# Nanobody design against an integron cassette protein

The target is a bacterial integron cassette protein, and the binder is a nanobody. Residues are numbered sequentially along each chain as shown, not by an antibody scheme.

Target sequence: MKSKKNGKNTLKVEVQNISRHGFWLFVKDKEYFLTFKQFPWFKEAKVSEIQNVQLNHEHHINWPSLDIDLELEALEKPEKYPMFYK

Starting nanobody: QVQLVESGGGLVQAGGSLRLSCTASGYPFSKLGLAWYRQAPGKERELVAAIDPDGGTNYADSVKGRFTISRDNTKNTVSLQMDSLKPEDTAVYYCNALRFDFERKGLSVFWGQGTQVTVSS

Predicted complex (target, then binder):
């Protein structure tokens, strides 16, 4: 059985372990630590807003309550990309 | 959005040199992280070299000592000088930009169309 959707909604994204320095983001089978220093938009956000996250088309991680959109590819290779804007 | 245009590819004999260039537009160039990737037939796209806004560089082990990435913020260009070329360097080379947009709360990746480099033995 095939379709354009193909049932790939099994992919998950979840925020875990919010601390004073950042939070863990679980995407598929990988974990990423997002610091508030690198992503200051989250620093003043409510826990519920940070936890409200979705993975779109296997490429985009979106926080609808905060209007934040990060491309997954940029998170997978942070040591290979230039430092984020300071 | 960010537009990337590559040039400088071509056919070269092993041991030769090529210089790739990529011009970026649509966002302040000095704020972009820039990189070159390549994809050989039947292989996954791989990082070749990257340069951050502050000039810090990172290279794949396979090209260290032979390739040099540089940026010219006055011309909005990132370049890849490729020396001592080997047949194994044959690939489509892609310019890549990382945009951190504080106002739009976004982190995005942009790709050029690619330029073919062919190294003959």
């Amino acid at each position: 059985m095939k379709s354009k959707k193909n049932g790939k909604n099994t992919l998950k994204v979840e925020v875990q372990n919010i601390s004073r320095h950042g939070f863990w983001l679980f995407v598929k089978d990988k974990e990423y630590f997002l610091t508030f220093k690198q992503f200051p938009w989250f620093k003043e956000a409510k826990v519920s807003e940070i936890q409200n996250v979705q993975l779109n088309h296997e490429h985009h991680i979106n926080w609808p309550s905060l209007d934040i959109d990060l491309e997954l590819e940029a998170l997978e290779k942070p040591e290979k990309y230039p430092m984020f804007y300071k | 959005q960010v537009q990337l245009v590559e040039s400088g590819g071509g056919l070269v004999q092993a041991g030769g040199s090529l210089r790739l260039s990529c011009t970026a537009s649509g966002y302040p160039f000095s704020k972009l992280g820039l990189a070159w990737y390549r994809q050989a037939p039947g292989k996954e796209r791989e990082l070749v070299a990257a340069i951050d806004p502050d000039g810090g560089t990172n290279y794949a082990d396979s090209v260290k000592g032979r390739f040099t990435i540089s940026r010219d913020n006055t011309k909005n260009t990132v370049s890849l000088q490729m020396d001592s070329l080997k047949p194994e360097d044959t690939a489509v080379y892609y310019c890549n930009a990382l945009r951190f947009d504080f106002e739009r709360k976004g982190l995005s990746v942009f790709w050029g169309q690619g330029t073919q480099v062919t190294v003959s033995s």

Everything below, structures and verdicts on binding alike, was computed; nothing was measured at the bench.

## Phe100 to Leu

The first mutation was made in CDR3 of the starting design, which served as the current lead. The binder's Phe100 lay against the target's Trp41 and Phe84, two aromatic residues in separate helices.

For this binder, Phe100 to Leu was predicted to help binding, and Leu100 was carried forward. The new side chain touched the same two residues, so the contact list does not account for the gain. A smaller nonpolar side chain may simply have suited the space better.

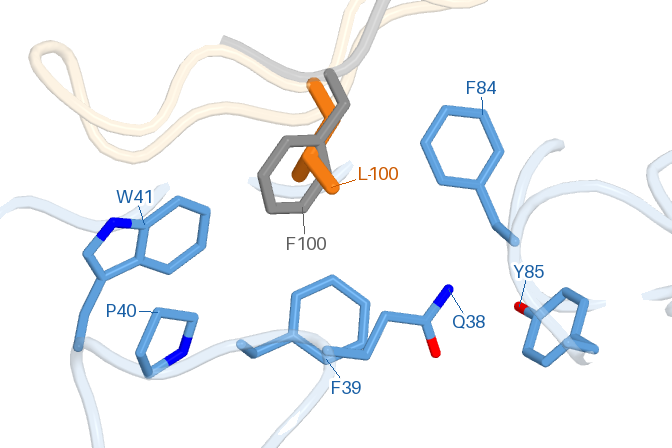
Close-up of Phe100 to Leu, with the old side chain in gray, the new one in orange and target residues Gln38, Phe39, Pro40, Trp41, Phe84 and Tyr85 in blue. The close-ups each come from a single predicted structure, whose polar contacts are dashed; the text follows the consensus of the predictions, so the two can differ.

## Gly33 to Phe with Asp101 to Ser

This round paired a CDR1 mutation with one in CDR3. Gly33 only grazed the target's Met83, and Asp101 came just within reach of Trp41.

It was this pair that was being evaluated, and the resulting binder was predicted to be about as tight a binder of the target as the current lead, which stayed in place. Phe33 did gain contact with Met83 and Phe84, while Ser101 remained at the fringe of Trp41. Elsewhere, the binder's Trp111 lost its contact with Glu73. That loss may have offset the new aromatic contact.

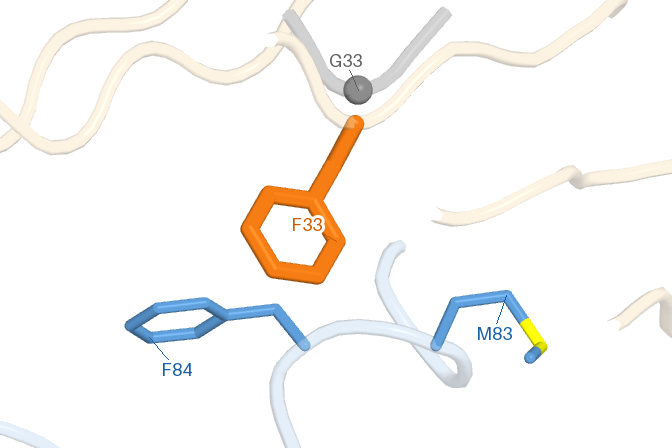
Close-up of Gly33 to Phe, with target residues Met83 and Phe84.

## Leu100 to Thr

Position 100 came up again, now holding the leucine that rested on the target's Trp41 and Phe84. The mutation put a smaller, partly polar side chain there.

With Thr100, this binder was predicted to grip the target far worse, and the current lead was kept. The model could not settle on a placement for the variant, so its new contacts cannot be described. Threonine's hydroxyl was probably a poor match for a site lined by two aromatic residues.

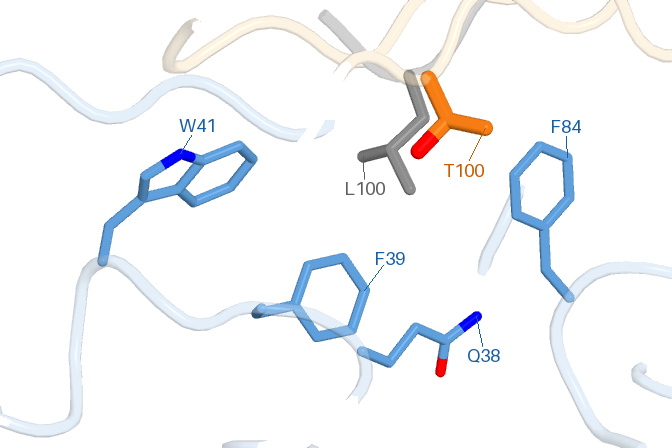
Close-up of Leu100 to Thr, with the variant laid onto the earlier design's pose and target residues Gln38, Phe39, Trp41 and Phe84.

## Leu100 to Ala

The same leucine, with the same contacts to Trp41 and Phe84, was next cut back to alanine, which is nonpolar but much smaller.

Provided Ala100 was present, the binder's hold on the target was predicted to loosen, so Leu100 stayed. Alanine still met Phe84 but no longer reached Trp41. The likely reason is lost nonpolar contact: the side chain was too short to cover both aromatics.

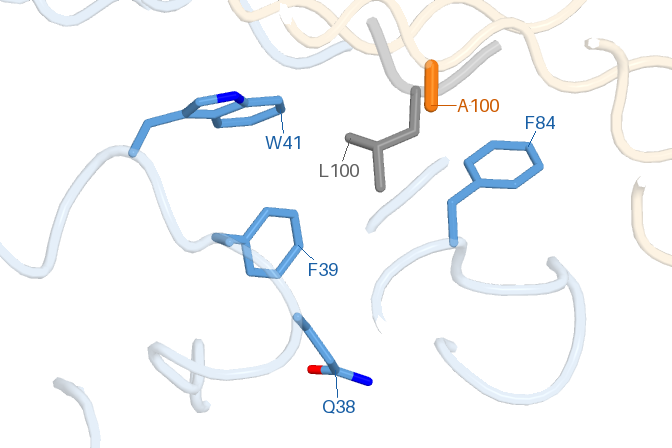
Close-up of Leu100 to Ala, with target residues Gln38, Phe39, Trp41 and Phe84.

## Lys105 to Glu

Lys105, also in CDR3, was one of the busiest residues at the interface. It lay along the target's Trp41, Asp67 and Ile68, its side chain hydrogen-bonded to the backbone of Leu66, and its own backbone paired with that of Asp69. The mutation reversed its charge.

For Lys105 to Glu, the model expected binding to fall sharply, and the mutation was dropped. No reliable placement emerged for the variant. Charge offers a plausible reason: this stretch of the target carries Asp67, Asp69 and Glu71, which would favor a lysine and repel a glutamate.

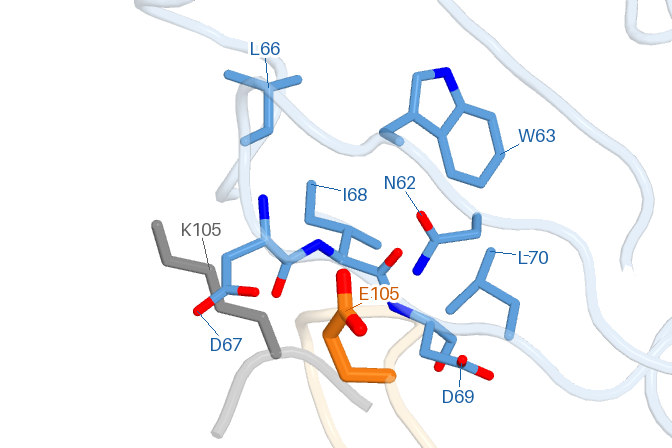
Close-up of Lys105 to Glu, with the variant laid onto the earlier design's pose and target residues Asn62, Trp63, Leu66, Asp67, Ile68, Asp69 and Leu70.

## Leu100 to Ile

This round swapped Leu100, still set against Trp41 and Phe84, for its isomer. Isoleucine is equally nonpolar and has the same number of atoms, but it branches closer to the backbone.

For this binder, Leu100 to Ile was predicted to hinder binding, and leucine was retained. Ile100 kept Phe84 but lost Trp41, just as alanine had. Since size and polarity barely changed, the shape of the side chain probably mattered here.

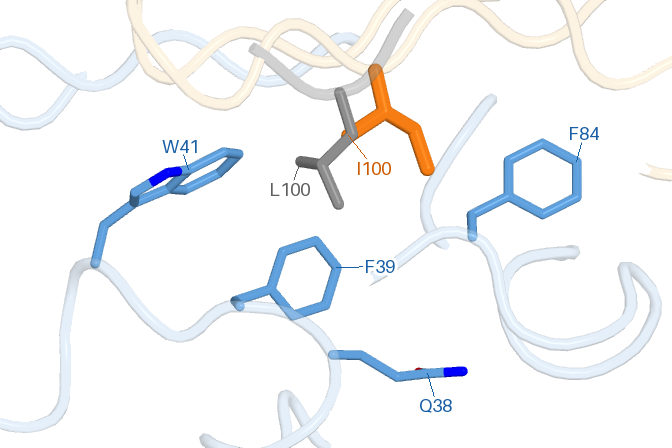
Close-up of Leu100 to Ile, with target residues Gln38, Phe39, Trp41 and Phe84.

## Phe102 to Arg

Phe102 sat two residues further along CDR3, against the target's Pro40 and Trp41, and its backbone hydrogen-bonded to Trp41. The mutation replaced the aromatic ring with a long, positively charged chain.

It was Phe102 to Arg that was being evaluated, and the resulting binder was predicted to be a far looser binder of the target than the current lead, which was left unchanged. The variant had no dependable pose from which to read contacts. Losing an aromatic, nonpolar surface next to proline and tryptophan is the likeliest cause.

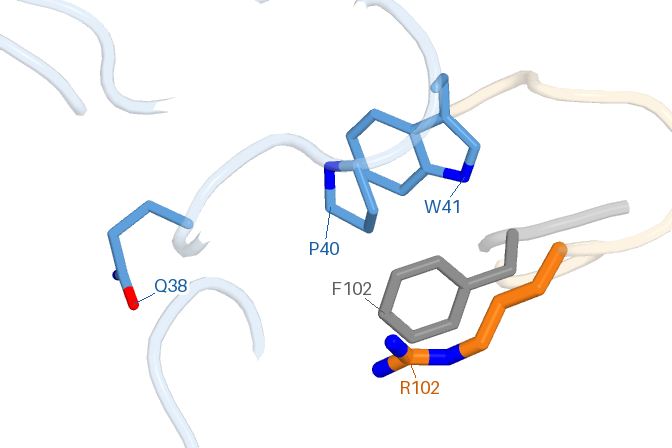
Close-up of Phe102 to Arg, with the variant laid onto the earlier design's pose and target residues Gln38, Pro40 and Trp41.

## Gly106 to Ser

Gly106 lay between two heavily engaged CDR3 residues but itself only skimmed the target's Trp41 and Asp69. Serine added a small polar side chain.

With Ser106, this binder was predicted to grip the target better, and the mutation joined the current lead. Ser106 had the same marginal contacts as the glycine, so the contacts do not explain the improvement.

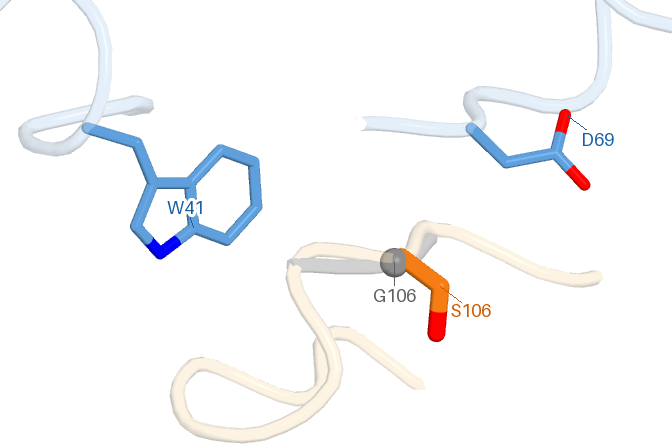
Close-up of Gly106 to Ser, with target residues Trp41 and Asp69.

## Leu34 to Glu with Leu100 to Arg

Two leucines were replaced by charged residues. Leu34, in CDR1, had no lasting contact with the target; Leu100 still covered Trp41 and Phe84.

Provided both mutations were present, the binder's hold on the target was predicted to loosen, and neither was kept. Glu34 remained out of contact. The side chain of Arg100 hydrogen-bonded to the backbone of Gln38 and lay against Tyr85, but the contacts with Trp41 and Phe84 were gone, as was that of the binder's Tyr37 with Lys80. The new hydrogen bond probably did not repay the lost nonpolar contact, though the round cannot separate the two mutations.

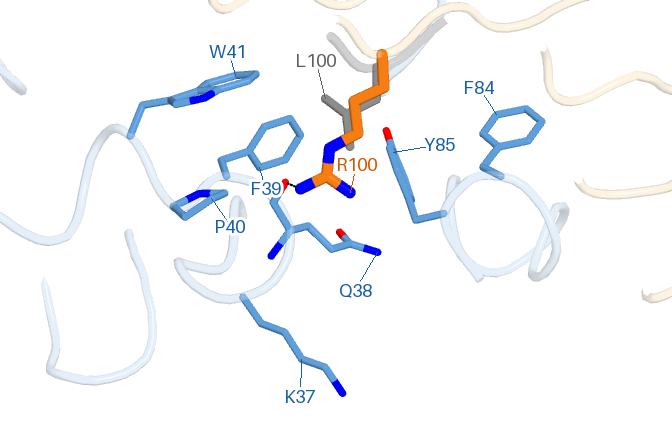
Close-up of Leu100 to Arg, with target residues Lys37, Gln38, Phe39, Pro40, Trp41, Phe84 and Tyr85.

## Ala35 to Met with Asp101 to Leu

Ala35, in CDR1, made no steady contact with the target, and Asp101 only brushed Trp41. Both received larger nonpolar side chains.

For this pair, the model expected binding to fall, and the current lead stood. Neither new residue settled against the target, and the whole binder shifted. Val109 gained Glu71, but Tyr37 lost Lys80, Asp52 lost Met83 and Leu107 lost Phe39. Added bulk may have disturbed the fit, but which mutation was responsible is unknown.

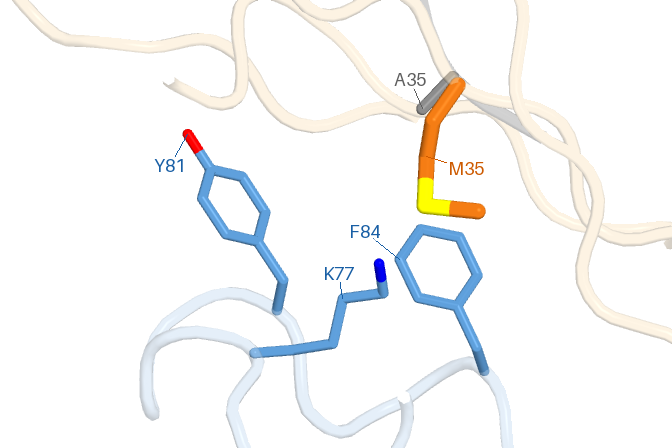
Close-up of Ala35 to Met, with target residues Lys77, Tyr81 and Phe84.

## Pro53 to Thr

Pro53, in CDR2, had no lasting contact with the target. Threonine exchanged a rigid ring for a small, partly polar side chain.

For this binder, Pro53 to Thr was predicted to be roughly binding-neutral, and the current lead kept its proline. Thr53 made no steady contact either, which fits the lack of effect.

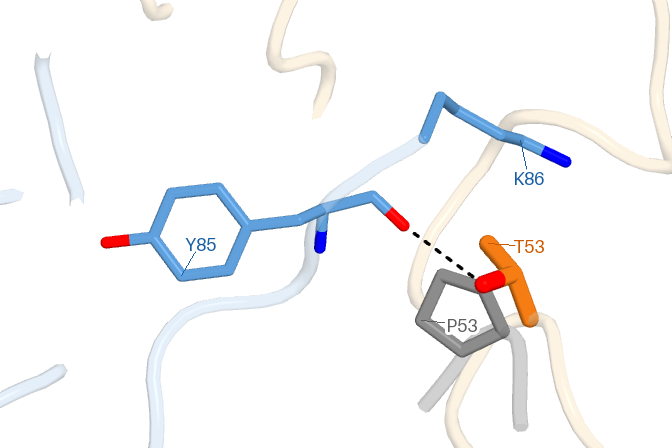
Close-up of Pro53 to Thr, with target residues Tyr85 and Lys86.

## Asp52 to Ser

Also in CDR2, Asp52 rested on the target's Met83. Serine was shorter and carried no charge.

It was Asp52 to Ser that was being evaluated, and the resulting binder was predicted to be about as tight a binder of the target as the current lead, which did not change. Ser52 lost the contact with Met83. That contact therefore seems to have contributed little in this design.

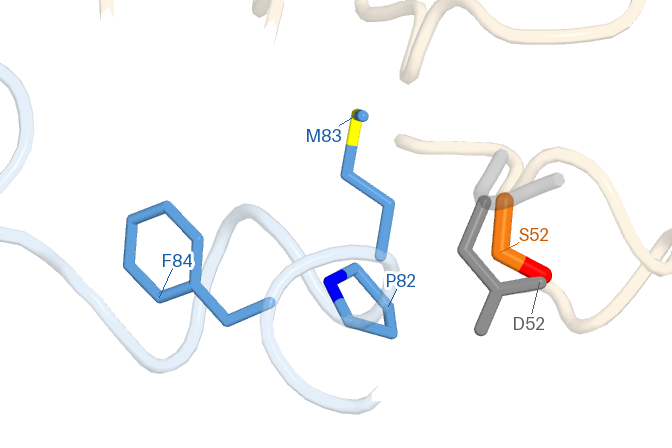
Close-up of Asp52 to Ser, with target residues Pro82, Met83 and Phe84.

## Leu98 to Ile

Leu98, near the start of CDR3, lay against the target's Tyr81 and Phe84. As earlier at position 100, the mutation exchanged leucine for isoleucine.

With Ile98, this binder was predicted to grip the target about the same, so Leu98 remained. Isoleucine touched the same two residues. This site appeared to accept either nonpolar shape.

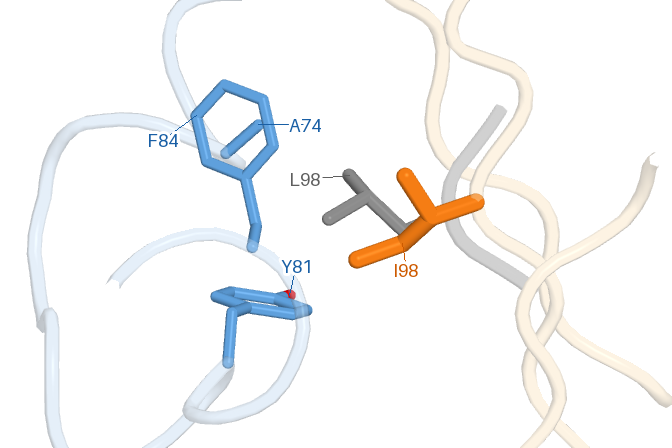
Close-up of Leu98 to Ile, with target residues Ala74, Tyr81 and Phe84.

## Phe102 to Tyr with Val109 to Thr

Both mutations added a hydroxyl within CDR3. Phe102 packed against Pro40 and Trp41, with a backbone hydrogen bond to Trp41. Val109 touched Ala74 and made a backbone hydrogen bond to Glu71.

Provided both were present, the binder's hold on the target was predicted to tighten, and the pair entered the current lead. Tyr102 preserved every contact of the phenylalanine. Thr109 kept its hydrogen bond and now also met Glu73 and Lys77, polar neighbors that may suit threonine better than valine. Elsewhere, Ala50 reached Tyr81, Asn58 hydrogen-bonded to the backbone of Lys80 and Leu100 touched Tyr85, while Tyr37 lost Lys80. The credit cannot be divided between the two mutations.

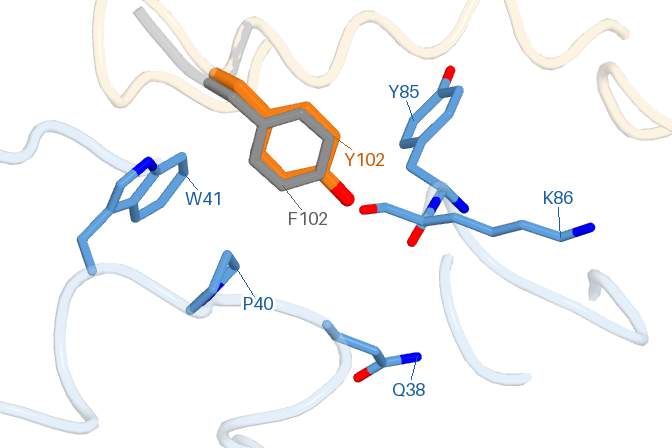
Close-up of Phe102 to Tyr, with target residues Gln38, Pro40, Trp41, Tyr85 and Lys86.

## Gly56 to Thr with Asp101 to Ile

Gly56, in CDR2, grazed the target's Pro82, and Asp101 again sat at the edge of Trp41. Both gained side chains branched near the backbone.

For this pair, the model expected binding to fall steeply, and the current lead was retained. Thr56 did pack against Pro82, but Ile101 lost touch with the target. Leu98 exchanged Phe84 for Met83, and Leu100 lost both Phe39 and Phe84. The weakened nonpolar contacts in CDR3 probably outweighed the gain at Pro82; the round does not show which mutation caused them.

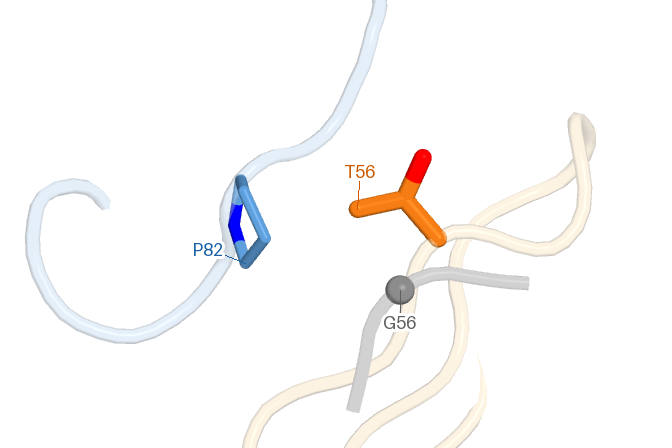
Close-up of Gly56 to Thr, with target residue Pro82.

## Gly56 to Ile

Here position 56 was changed alone, from a glycine that skimmed Pro82 to a large nonpolar residue.

For this binder, Gly56 to Ile was predicted to be more or less binding-neutral, and glycine stayed in the current lead. Ile56 found no steady contact, and Leu98 no longer touched Tyr81. The contacts offer no clear reason why that loss carried so little cost.

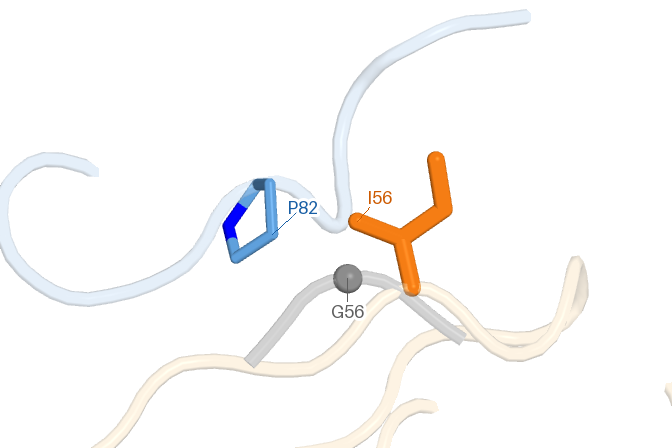
Close-up of Gly56 to Ile, with target residue Pro82.

## Leu98 to Gln with Tyr102 to Trp

In the current lead, Leu98 packed against Ala74, Lys77, Tyr81 and Phe84. Tyr102 covered Pro40 and Trp41 and kept its backbone hydrogen bond to Trp41. The first mutation brought in a polar side chain, the second a larger aromatic.

It was this pair that was being evaluated, and the resulting binder was predicted to be a far looser binder of the target than the current lead, which stayed as it was. With no trustworthy pose, the new contacts are unknown. Polar glutamine may have fitted poorly at a largely nonpolar site, but tryptophan's bulk could equally have contributed.

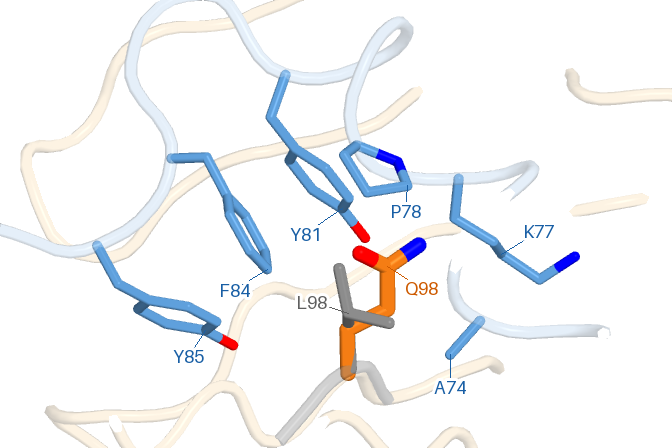
Close-up of Leu98 to Gln, with the variant laid onto the earlier design's pose and target residues Ala74, Lys77, Pro78, Tyr81, Phe84 and Tyr85.

## Pro53 to Thr with Gly56 to Ile

This round combined two CDR2 mutations that had each looked neutral alone, Pro53 to Thr having been tried in an earlier lead. Pro53 still lacked steady contact, and Gly56 skimmed Pro82.

With both mutations, this binder was predicted to grip the target better, and the pair was carried forward. The new residues themselves did little: Thr53 grazed Met83 and Ile56 grazed Pro82. Around them, Gly33 gained a backbone hydrogen bond to Tyr81, Tyr37 met Tyr81 and Leu47 met Pro78, while Leu100 lost Phe84. The pair may have helped indirectly, but the contacts do not show how.

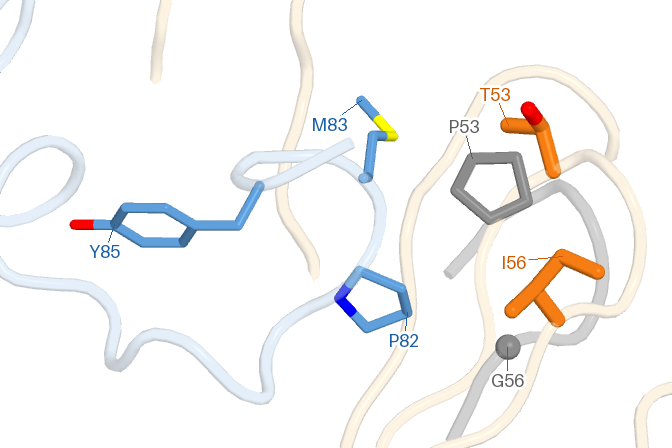
Close-up of Pro53 to Thr and Gly56 to Ile, with target residues Pro82, Met83 and Tyr85.

## The final design

The last lead was also the best overall, and it was predicted to bind far better than the starting nanobody. It carried Thr53, Ile56, Leu100, Tyr102, Ser106 and Thr109.

Final nanobody: QVQLVESGGGLVQAGGSLRLSCTASGYPFSKLGLAWYRQAPGKERELVAAIDTDGITNYADSVKGRFTISRDNTKNTVSLQMDSLKPEDTAVYYCNALRLDYERKSLSTFWGQGTQVTVSS

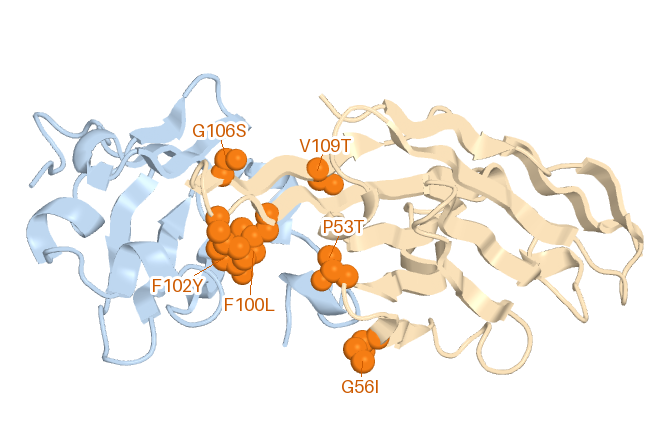
The whole final complex, with the target in pale blue, the binder in pale orange and the side chains that differ from the start as orange spheres.

## What this target wants from a binder

The predictions favored a CDR3 that places nonpolar and aromatic side chains against the target's Phe39, Pro40, Trp41 and Phe84 while running along its strand from Asp67 to Glu71.

Position 100 was the most closely examined. Leucine did better than phenylalanine, alanine, isoleucine and threonine; arginine also lost, though alongside a second mutation. Position 102 called for an aromatic residue. Phenylalanine and tyrosine both served, arginine failed badly, and tryptophan was tested only in a losing pair. Position 98 accepted leucine or isoleucine, and glutamine there remains doubtful for the same reason.

Position 105 favored a positive charge beside the target's acidic strand, and glutamate there is best avoided. Serine at 106 helped for reasons the contacts do not reveal. Threonine at 109 suited a mixed surface of Glu73, Ala74 and Lys77, although its benefit was never separated from that of Tyr102. Large nonpolar residues at 101 appeared only in losing pairs, which is a reason for caution rather than proof.

CDR2 was more tolerant. Thr53 and Ile56 helped together but not singly. In the final model, Asp52 and Asp54 both formed salt bridges with the target's Lys86, so acidic residues look sensible there, yet Asp52 to Ser had cost nothing noticeable in an earlier lead. Leu107, with its nonpolar contacts and backbone pairing to Asp69 and Glu71, also looks important, but no round tested it.